The target is the KEOPS complex subunit Cgi121 from unclassified Euryarchaeota.

Target sequence: MEDQAAVKSHHIKAWRISIRKGEARRVMSEVVAKAAEDGAQVLVLRSDMVFGLDHLRAAYCHARDAIEGGRGASNSISMETLLYASGERQLGAAIKKMTVDDSTQEMVVAWLGESGLEPALGWTALSDSDPGPDVESLKKFGISEQELRTVAPGREAELILEKVAAVDVLKK

Starting minibinder: MSRDERLERFAERMARALKEAGVDDIQWVLALVRQAAKADLGIGDDVLDALVRRIEELFEELRRR

Predicted complex (target, then binder):
């Protein structure tokens, strides 16, 4: 049987947020506090490592399935979604790839619960109309030049979704 | 094993995992760590805050070795 969380897995909310250098920790702390207050989980991610709402949606669905199937590395939906979104087998590599730091001037906030975060002025909702992935970000994510040659121009995002799906195969 | 011993072992494993994974600054992942601990252990906020502080302490100790 399906619960309401499963029905809403395709409607997770995410925003890109421009911030001043040095402000990332404060913004992250505010968002995390609001999520805790609302009983939700949240991810704060490097903007250049998020390749659209479909990327995050796929990661979330895989994470939910893993937790429900008893195959998750953690019972935390935020930690499992991070693992899948990164395409990494090990959580530490996922964390290093995807999380923000003091130099961050653009981040993505992904809300992983039913309660809504009220976006501040200037936050931009992620949608299917996000710009396609650029090659530099794909390479930082771990897509090789050889892999890039296997897809037609404009279909590079398919490689990201393949990396997300492959996390299950690569986990012991 | 007592609850305190279970919490301490969780903290040791988490700190070690973060250190071995090459995390440079734990401050950027404390929220993720807190969310995982809450989900995995089902503890109240006061205990959770203390646990997160303990994880941070252990992580910093490992960084200095």
């Amino acid at each position: 049987m399906e619960d309401q969380a499963a029905v809403k897995s395709h409607h997770i909310k995410a925003w890109r947020i421009s911030i001043r250098k040095g402000e990332a920790r404060r913004v992250m702390s505010e968002v995390v506090a609001k999520a805790a207050e609302d009983g939700a989980q949240v991810l704060v991610l490097r903007s250049d490592m998020v390749f659209g709402l479909d990327h995050l949606r796929a990661a979330y669905c895989h994470a939910r399935d893993a937790i429900e199937g008893g195959r998750g590395a953690s019972n935390s939906i935020s930690m499992e979604t991070l693992l899948y979104a990164s395409g990494e087998r090990q959580l530490g590599a996922a964390i290093k790839k995807m999380t923000v730091d003091d130099s961050t001037q653009e981040m993505v906030v992904a809300w992983l619960g039913e309660s809504g975060l009220e976006p501040a002025l200037g936050w931009t909702a992620l949608s299917d109309s996000d710009p396609g992935p650029d090659v530099e970000s794909l390479k930082k994510f771990g897509i090789s030049e050889q892999e890039l040659r296997t897809v037609a121009p404009g279909r590079e995002a398919e490689l990201i979704l393949e990396k997300v799906a492959a996390v299950d195969v690569l986990k012991k | 094993m007592s609850r305190d011993e279970r919490l301490e072992r969780f903290a040791e494993r988490m700190a070690r995992a973060l250190k071995e994974a090459g995390v440079d600054d734990i401050q950027w992942v404390l929220a993720l760590v807190r969310q995982a601990a809450k989900a995995d252990l089902g503890i109240g906020d006061d205990v959770l805050d203390a646990l997160v502080r303990r994880i941070e302490e252990l992580f910093e100790e490992l960084r200095r070795r």

All structures and changes in binding described here are computed predictions, not measurements.

What does p.Leu32Ile, in the binder's second helix, do to the starting design?

Prediction: Predicted affinity is essentially unchanged, and the starting design remains the incumbent. Leu32 rests against the target's Ser78, Met79, Leu82 and Ile95. Isoleucine, equally hydrophobic but branched nearer the backbone, keeps only Ser78 and Met79, which appears to be enough here.

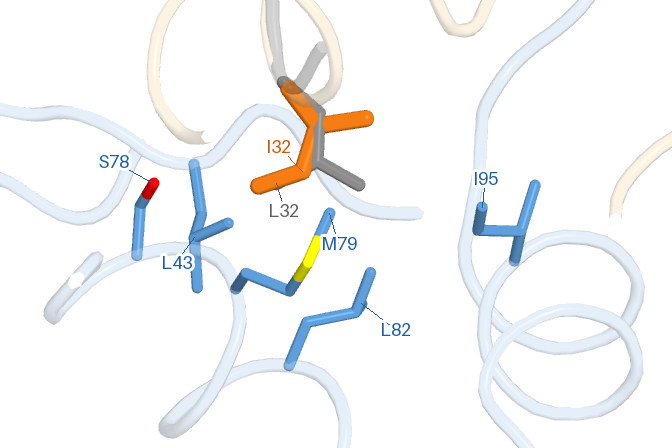
The p.Leu32Ile site near target Ser78, Met79, Leu82 and Ile95, with the old side chain gray, the new one orange and target residues blue. Each close-up shows one of several predicted models, with close polar atoms joined by dashes; some don't hold up in repeat predictions, and the text doesn't count them.

How does p.Ala39Ser, further along that helix, fare?

Prediction: The mutation is computed to be neutral and is not kept. Serine retains alanine's contacts with the target's Asn75 and Ser76 and adds a hydrogen bond to its Gln41. That bond may only repay the cost of taking the hydroxyl away from water.

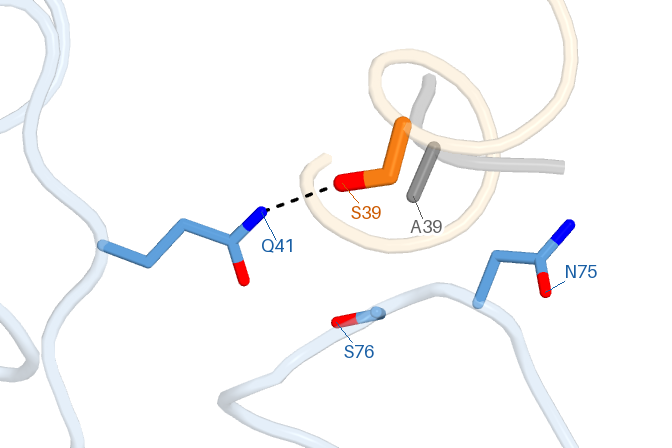
The p.Ala39Ser site with target Gln41, Asn75 and Ser76.

What follows from p.Asp40His, next door?

Prediction: Predicted affinity decreases, so Asp40 stays. The aspartate hydrogen-bonds to a target loop, at Ser74 and the backbone of Asn75. Histidine's bulkier, mostly uncharged ring probably cannot reproduce that arrangement, though the mutant's placement is too uncertain to tell.

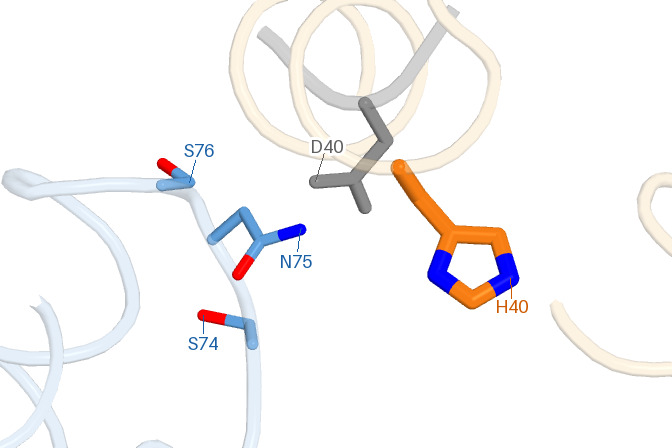
The p.Asp40His site with target Ser74, Asn75 and Ser76.

What happens with p.Gly22Lys/p.Leu32Ile/p.Ala39Lys/p.Asp40Thr?

Prediction: The set is predicted to destabilize the complex greatly and is dropped. No reliable binding arrangement emerges. The binder's loop residue Gly22 lies at the edge of target Lys96, where another lysine could be repelled, while binder positions 39 and 40 put a long cation and a threonine by the target's Ser74–Ser76 loop. Isoleucine at 32 is tolerated alone, but the blame cannot be assigned.

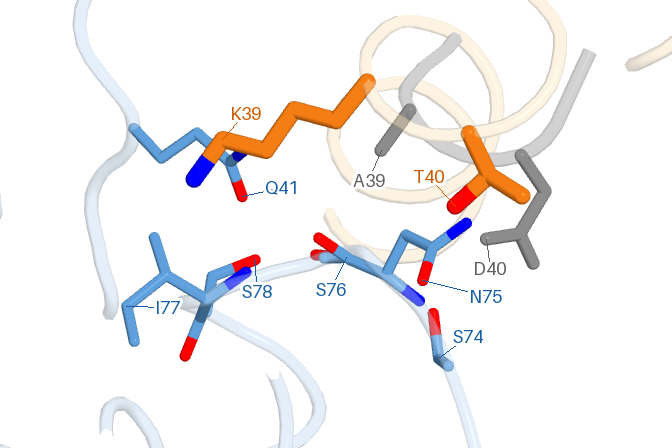
The p.Asp40Thr and p.Ala39Lys sites, overlaid on the earlier design's pose, with target Gln41 and Ser74 through Ser78.

What is the effect of p.Ala21Leu, in the binder's first helix?

Prediction: Predicted affinity is much lower, and Ala21 is retained. Its methyl group sits against Gly92 in a target helix. Glycine lets a neighbor approach the backbone closely, so leucine may simply lack room, although the mutant cannot be placed with confidence.

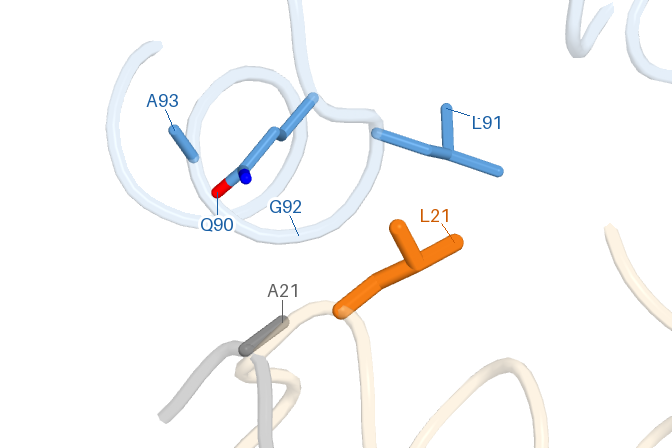
The p.Ala21Leu site with target Gln90, Leu91, Gly92 and Ala93.

How about p.Met14Phe, earlier in the same helix?

Prediction: This mutation is predicted to boost binding greatly, and the mutant becomes the incumbent. Met14 makes no lasting contact with the target, whereas phenylalanine reaches its Met79 and Leu91. The binder's Ala17 also gains contact with target Leu91, and its Ala21 with target Lys96. The rigid ring plausibly covers exposed hydrophobic surface and helps seat the first helix.

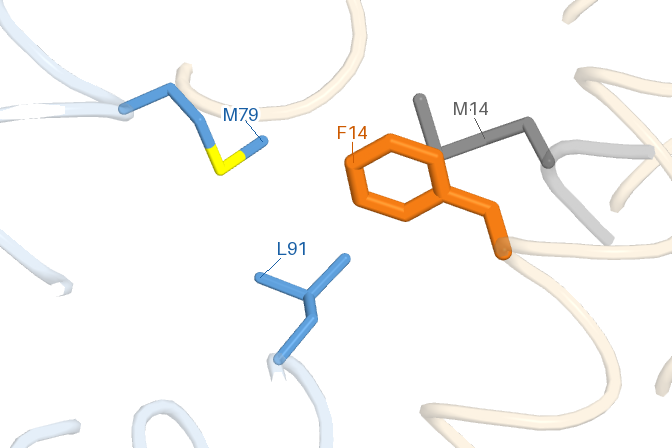
The p.Met14Phe site with target Met79 and Leu91.

What does p.Phe14Tyr/p.Trp28Glu/p.Gln35Glu/p.Ala39Pro do to this incumbent?

Prediction: Predicted affinity decreases sharply, and none of these mutations is kept. The mutant has no dependable pose. Binder Trp28 normally lies among the target's Ala24, Arg25, Met28, Val100, Asp101 and Asp102, so glutamate there removes a broad ring and brings negative charge near acidic residues. Tyrosine adds a hydroxyl at a hydrophobic contact, Gln35 loses its amide, and proline can disrupt a helix. Any of these could contribute.

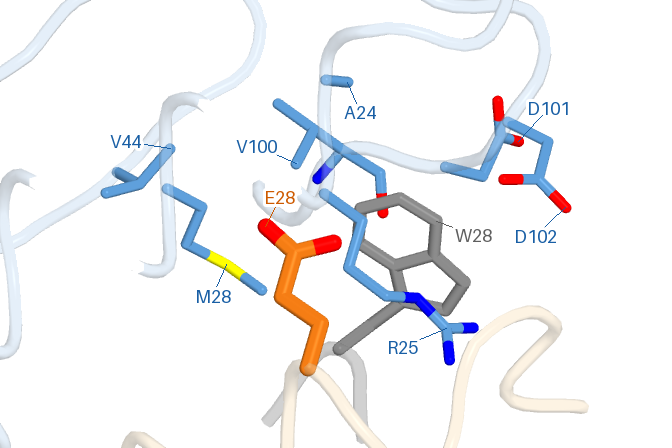
The p.Trp28Glu site, overlaid on the earlier design's pose, with target Ala24, Arg25, Met28 and Val100 through Asp102.

And p.Gln35Glu by itself, in the second helix?

Prediction: It is computed to be unfavorable, so Gln35 stays. Glutamine touches target Gln41 and hydrogen-bonds to Ser78 and the Val42 backbone. Glutamate bonds only to Gln41, probably because it can accept hydrogen bonds but not donate them. Binder Gly22 and Asp24 gain polar links to target Lys96, but binder Phe14 and Ala17 lose target Leu91, and binder Ala21 loses Lys96.

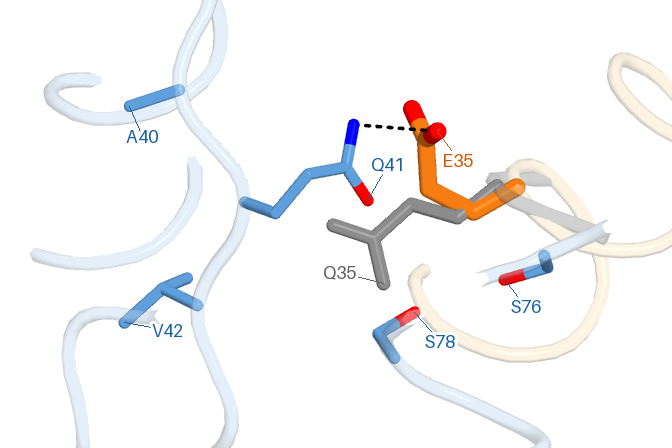
The p.Gln35Glu site with target Gln41, Val42 and Ser78.

What comes of p.Asp25Gln, in the loop between the binder's first two helices?

Prediction: The mutation is predicted to diminish binding severely and is discarded. Asp25 forms a salt bridge with the target's Arg25, while neutral glutamine only grazes its Asp102. Binder Ala17 and Ala21 also lose contact with target Leu91 and Lys96, respectively, which suggests that the aspartate helps position the neighboring helix.

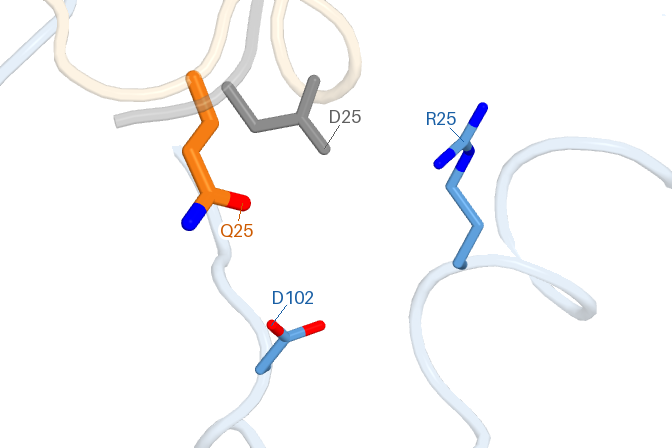
The p.Asp25Gln site with target Arg25 and Asp102.

How does p.Val23Ala/p.Trp28Phe/p.Leu32Pro/p.Ala36Arg compare with the incumbent?

Prediction: Predicted affinity is far lower, and the incumbent stands. The mutant finds no clear placement. Proline at 32 is a natural suspect, since it replaces a central hydrophobic contact in mid-helix. Arginine at 36 may also crowd the target's Ser74, Ser76 and Met79, which alanine only brushes. These effects cannot be separated from those of the smaller side chains at 23 and 28.

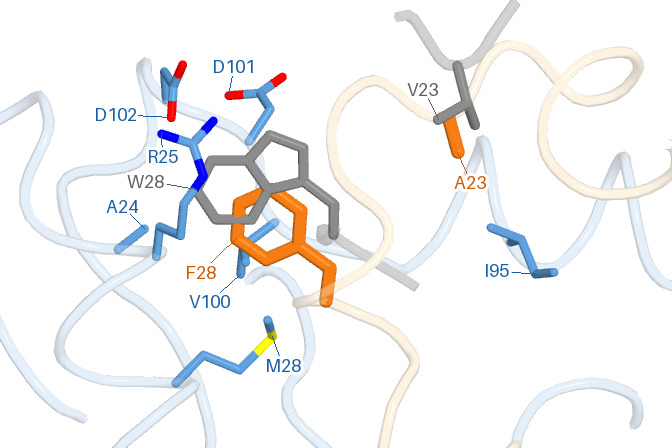
The p.Trp28Phe and p.Val23Ala sites with target Ala24, Arg25, Met28, Ile95 and Val100 through Asp102.

What does p.Val33Ile, in the second helix, bring?

Prediction: Predicted affinity increases, making this mutant the incumbent. Neither side chain holds a steady contact with the target, so the interface does not explain the gain. The extra carbon might improve packing within the binder.

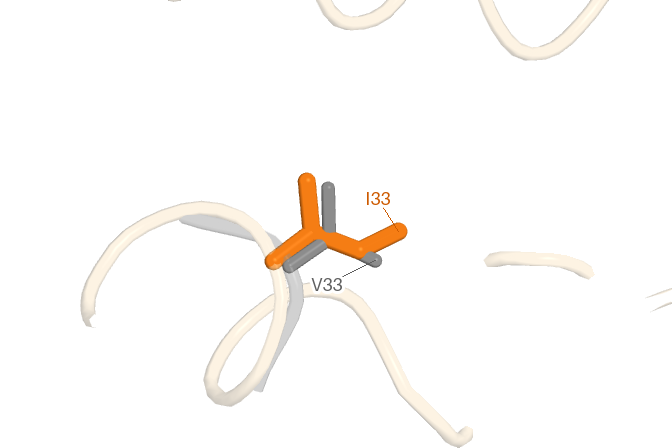
The p.Val33Ile site, with no target residue near enough to be drawn.

What results from p.Phe10Tyr/p.Glu12Arg/p.Trp28Phe/p.Ile55Thr, spread over all three binder helices?

Prediction: The combination is predicted to stabilize the complex, and all four mutations are carried forward. Positions 10, 12 and 55 have no persistent target contact before or after, and Phe28 meets the same target residues as tryptophan. Elsewhere, binder Leu18 gains target Ile95, while binder Val23 and the Gly22 backbone engage target Lys96. Binder Ala17 loses target Leu91, and binder Ala21 loses target Ile95 and Lys96. The first helix and loop seem to resettle, but no single mutation can be credited.

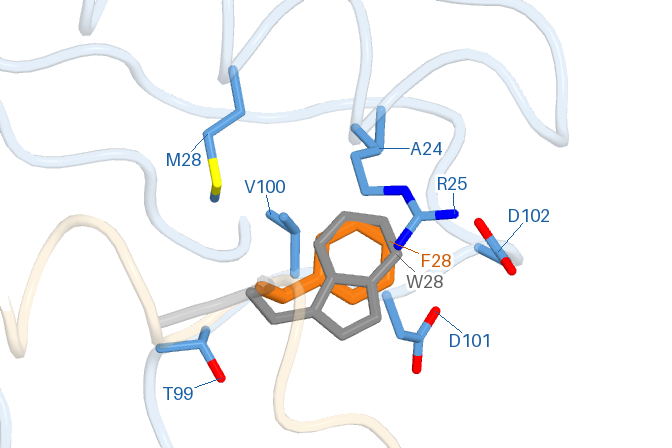
The p.Trp28Phe site with target Ala24, Arg25, Met28 and Thr99 through Asp102.

Does p.Asp46Glu, in the third helix, change anything?

Prediction: Predicted affinity stays about level, and the mutation is not adopted. The side chain lengthens but keeps its charge, and neither version engages the target steadily.

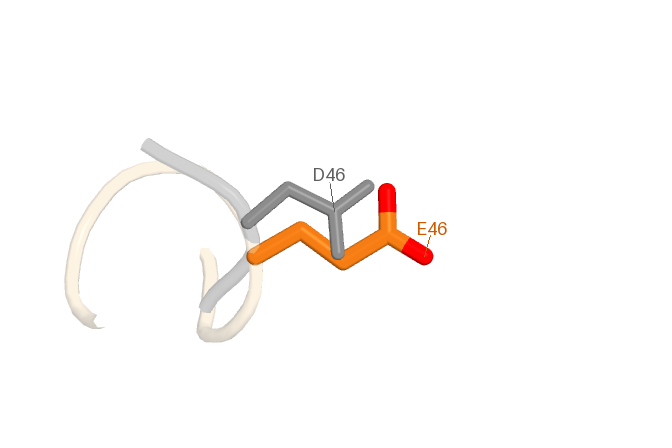
The p.Asp46Glu site, with no target residue near enough to be drawn.

Where does p.Phe28Leu, in the second helix, lead?

Prediction: It is predicted to diminish binding, so Phe28 remains. Leucine still touches the target's Ala24, Arg25, Val100 and Asp101 but no longer reaches its Met28 or Asp102. Hydrophobicity alone seems insufficient at a site that a flat aromatic ring spans more fully.

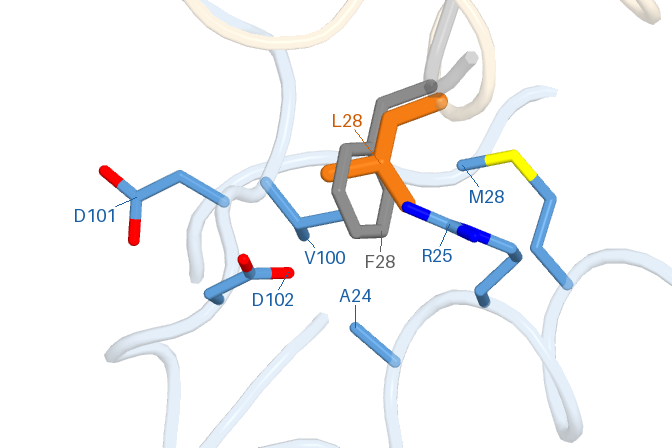
The p.Phe28Leu site with target Ala24, Arg25, Met28 and Val100 through Asp102.

How does the binder respond to p.Phe14Glu, in its first helix?

Prediction: The change is computed to be highly unfavorable and is rejected. In the incumbent, Phe14 leans on target Met79, whereas the mutant has no trustworthy pose. A carboxylate is costly to bury against methionine, and it probably suits this spot less than either the original methionine or the ring.

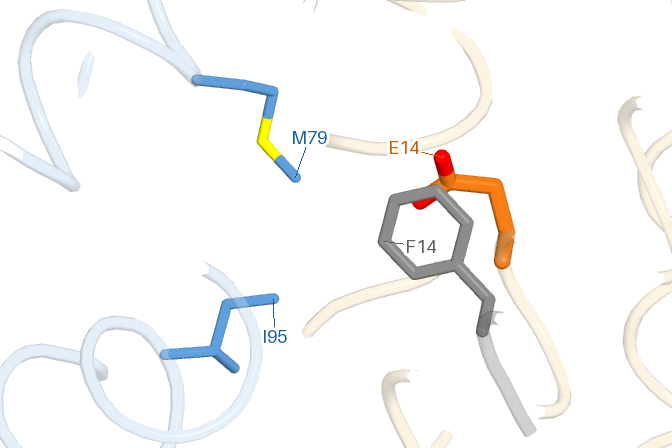
The p.Phe14Glu site with target Met79 and Ile95.

What about p.Leu32Val, in the second helix?

Prediction: Predicted affinity decreases steeply, and Leu32 is kept. Leucine here contacts the target's Ser78, Met79 and Ile95, but valine reaches only Met79. Isoleucine, tolerated in the starting design, also gives up Ile95 yet retains Ser78. The likelier problem is therefore valine's smaller size, rather than the branching that the two share.

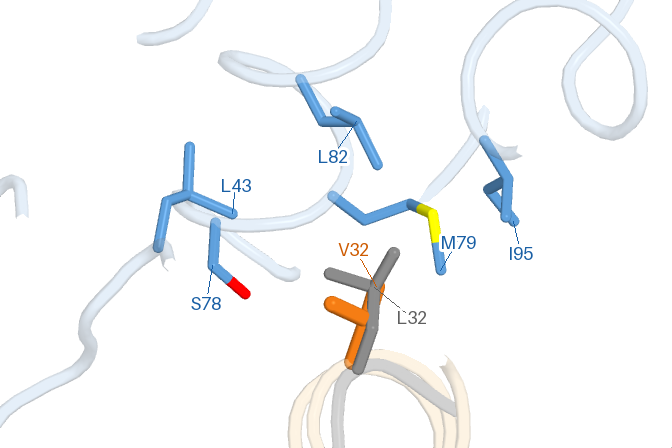
The p.Leu32Val site with target Ser78, Met79, Leu82 and Ile95.

What does p.Leu18Arg do in the first helix?

Prediction: It is predicted to destabilize the complex strongly, leaving the incumbent in place. Leu18 makes a hydrophobic contact with target Ile95, and the arginine mutant cannot be positioned reliably. A long, charged side chain probably fits poorly against that nonpolar surface and may disturb the binder's own packing.

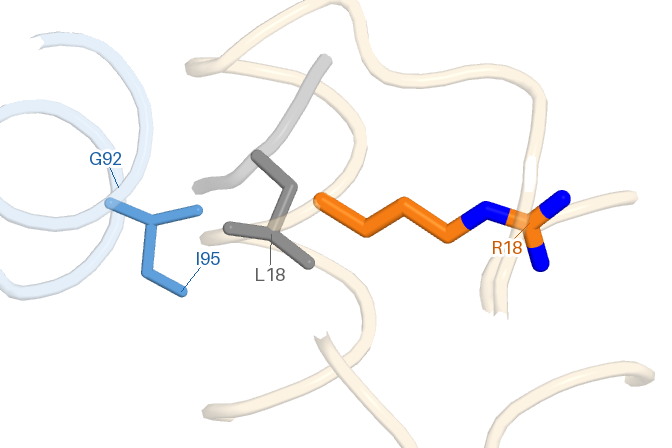
The p.Leu18Arg site with target Gly92 and Ile95.

What is the outcome of p.Phe28Ser, in the second helix?

Prediction: Predicted affinity is much lower, so the mutation is set aside. Of the target patch covered by the ring, serine touches only Arg25. New contacts between binder Val29 and target Thr99, and between binder Gln35 and target Val32, do not compensate. With the milder loss for leucine, this suggests that the site rewards broad coverage.

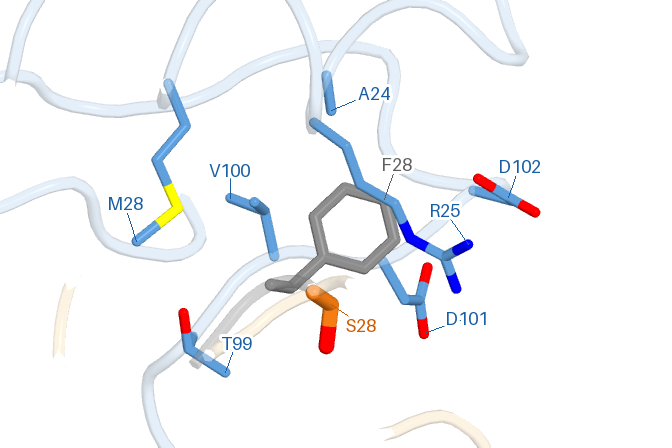
The p.Phe28Ser site with target Ala24, Arg25, Met28 and Thr99 through Asp102.

The best design overall carries p.Phe10Tyr/p.Glu12Arg/p.Met14Phe/p.Trp28Phe/p.Val33Ile/p.Ile55Thr. Its predicted affinity is far higher than that of the starting design, and its interface is modelled with confidence.

Final sequence: MSRDERLERYARRFARALKEAGVDDIQFVLALIRQAAKADLGIGDDVLDALVRRTEELFEELRRR

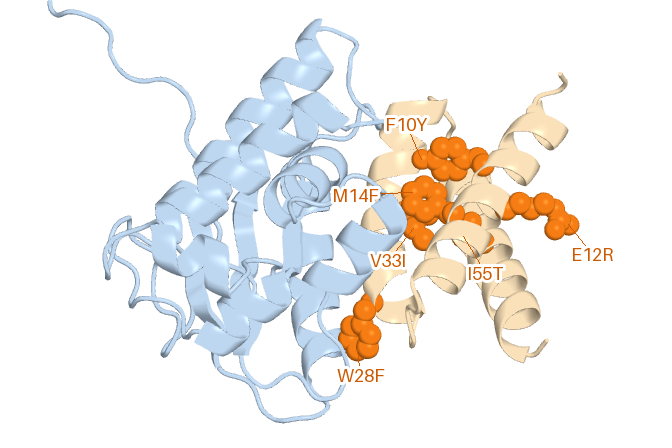
The whole final complex, with the target pale blue, the binder pale orange and the side chains that differ from the start as orange spheres.

The predictions favor a binder that covers the target's Met79 and Ile95 with hydrophobic side chains: phenylalanine at 14, leucine at 18 and a residue of leucine's size at 32. Binder position 28 does best with an aromatic ring spanning the target's Ala24, Arg25, Met28 and Val100–Asp102 loop. Position 21 is best left small where it meets target Gly92. Isoleucine at 33 is also favored, despite having no steady target contact.

Around this center, the predictions favor particular polar groups. Binder Gln35 bonds to target Ser78 and the Val42 backbone, and binder Asp40 to target Ser74 and the Asn75 backbone, with alanine or serine acceptable at 39. Binder Asp24 pairs with target Lys96, though it is never varied. Aspartate is preferred over glutamine at binder position 25, but in the final model it lies near the like-charged target Asp102 and lacks its earlier salt bridge, so its role is uncertain.

The changes to avoid, on these predictions, are charge at 14 or 18, bulk at 21, a smaller, nonaromatic side chain at 28, valine at 32, glutamate at 35 and histidine at 40.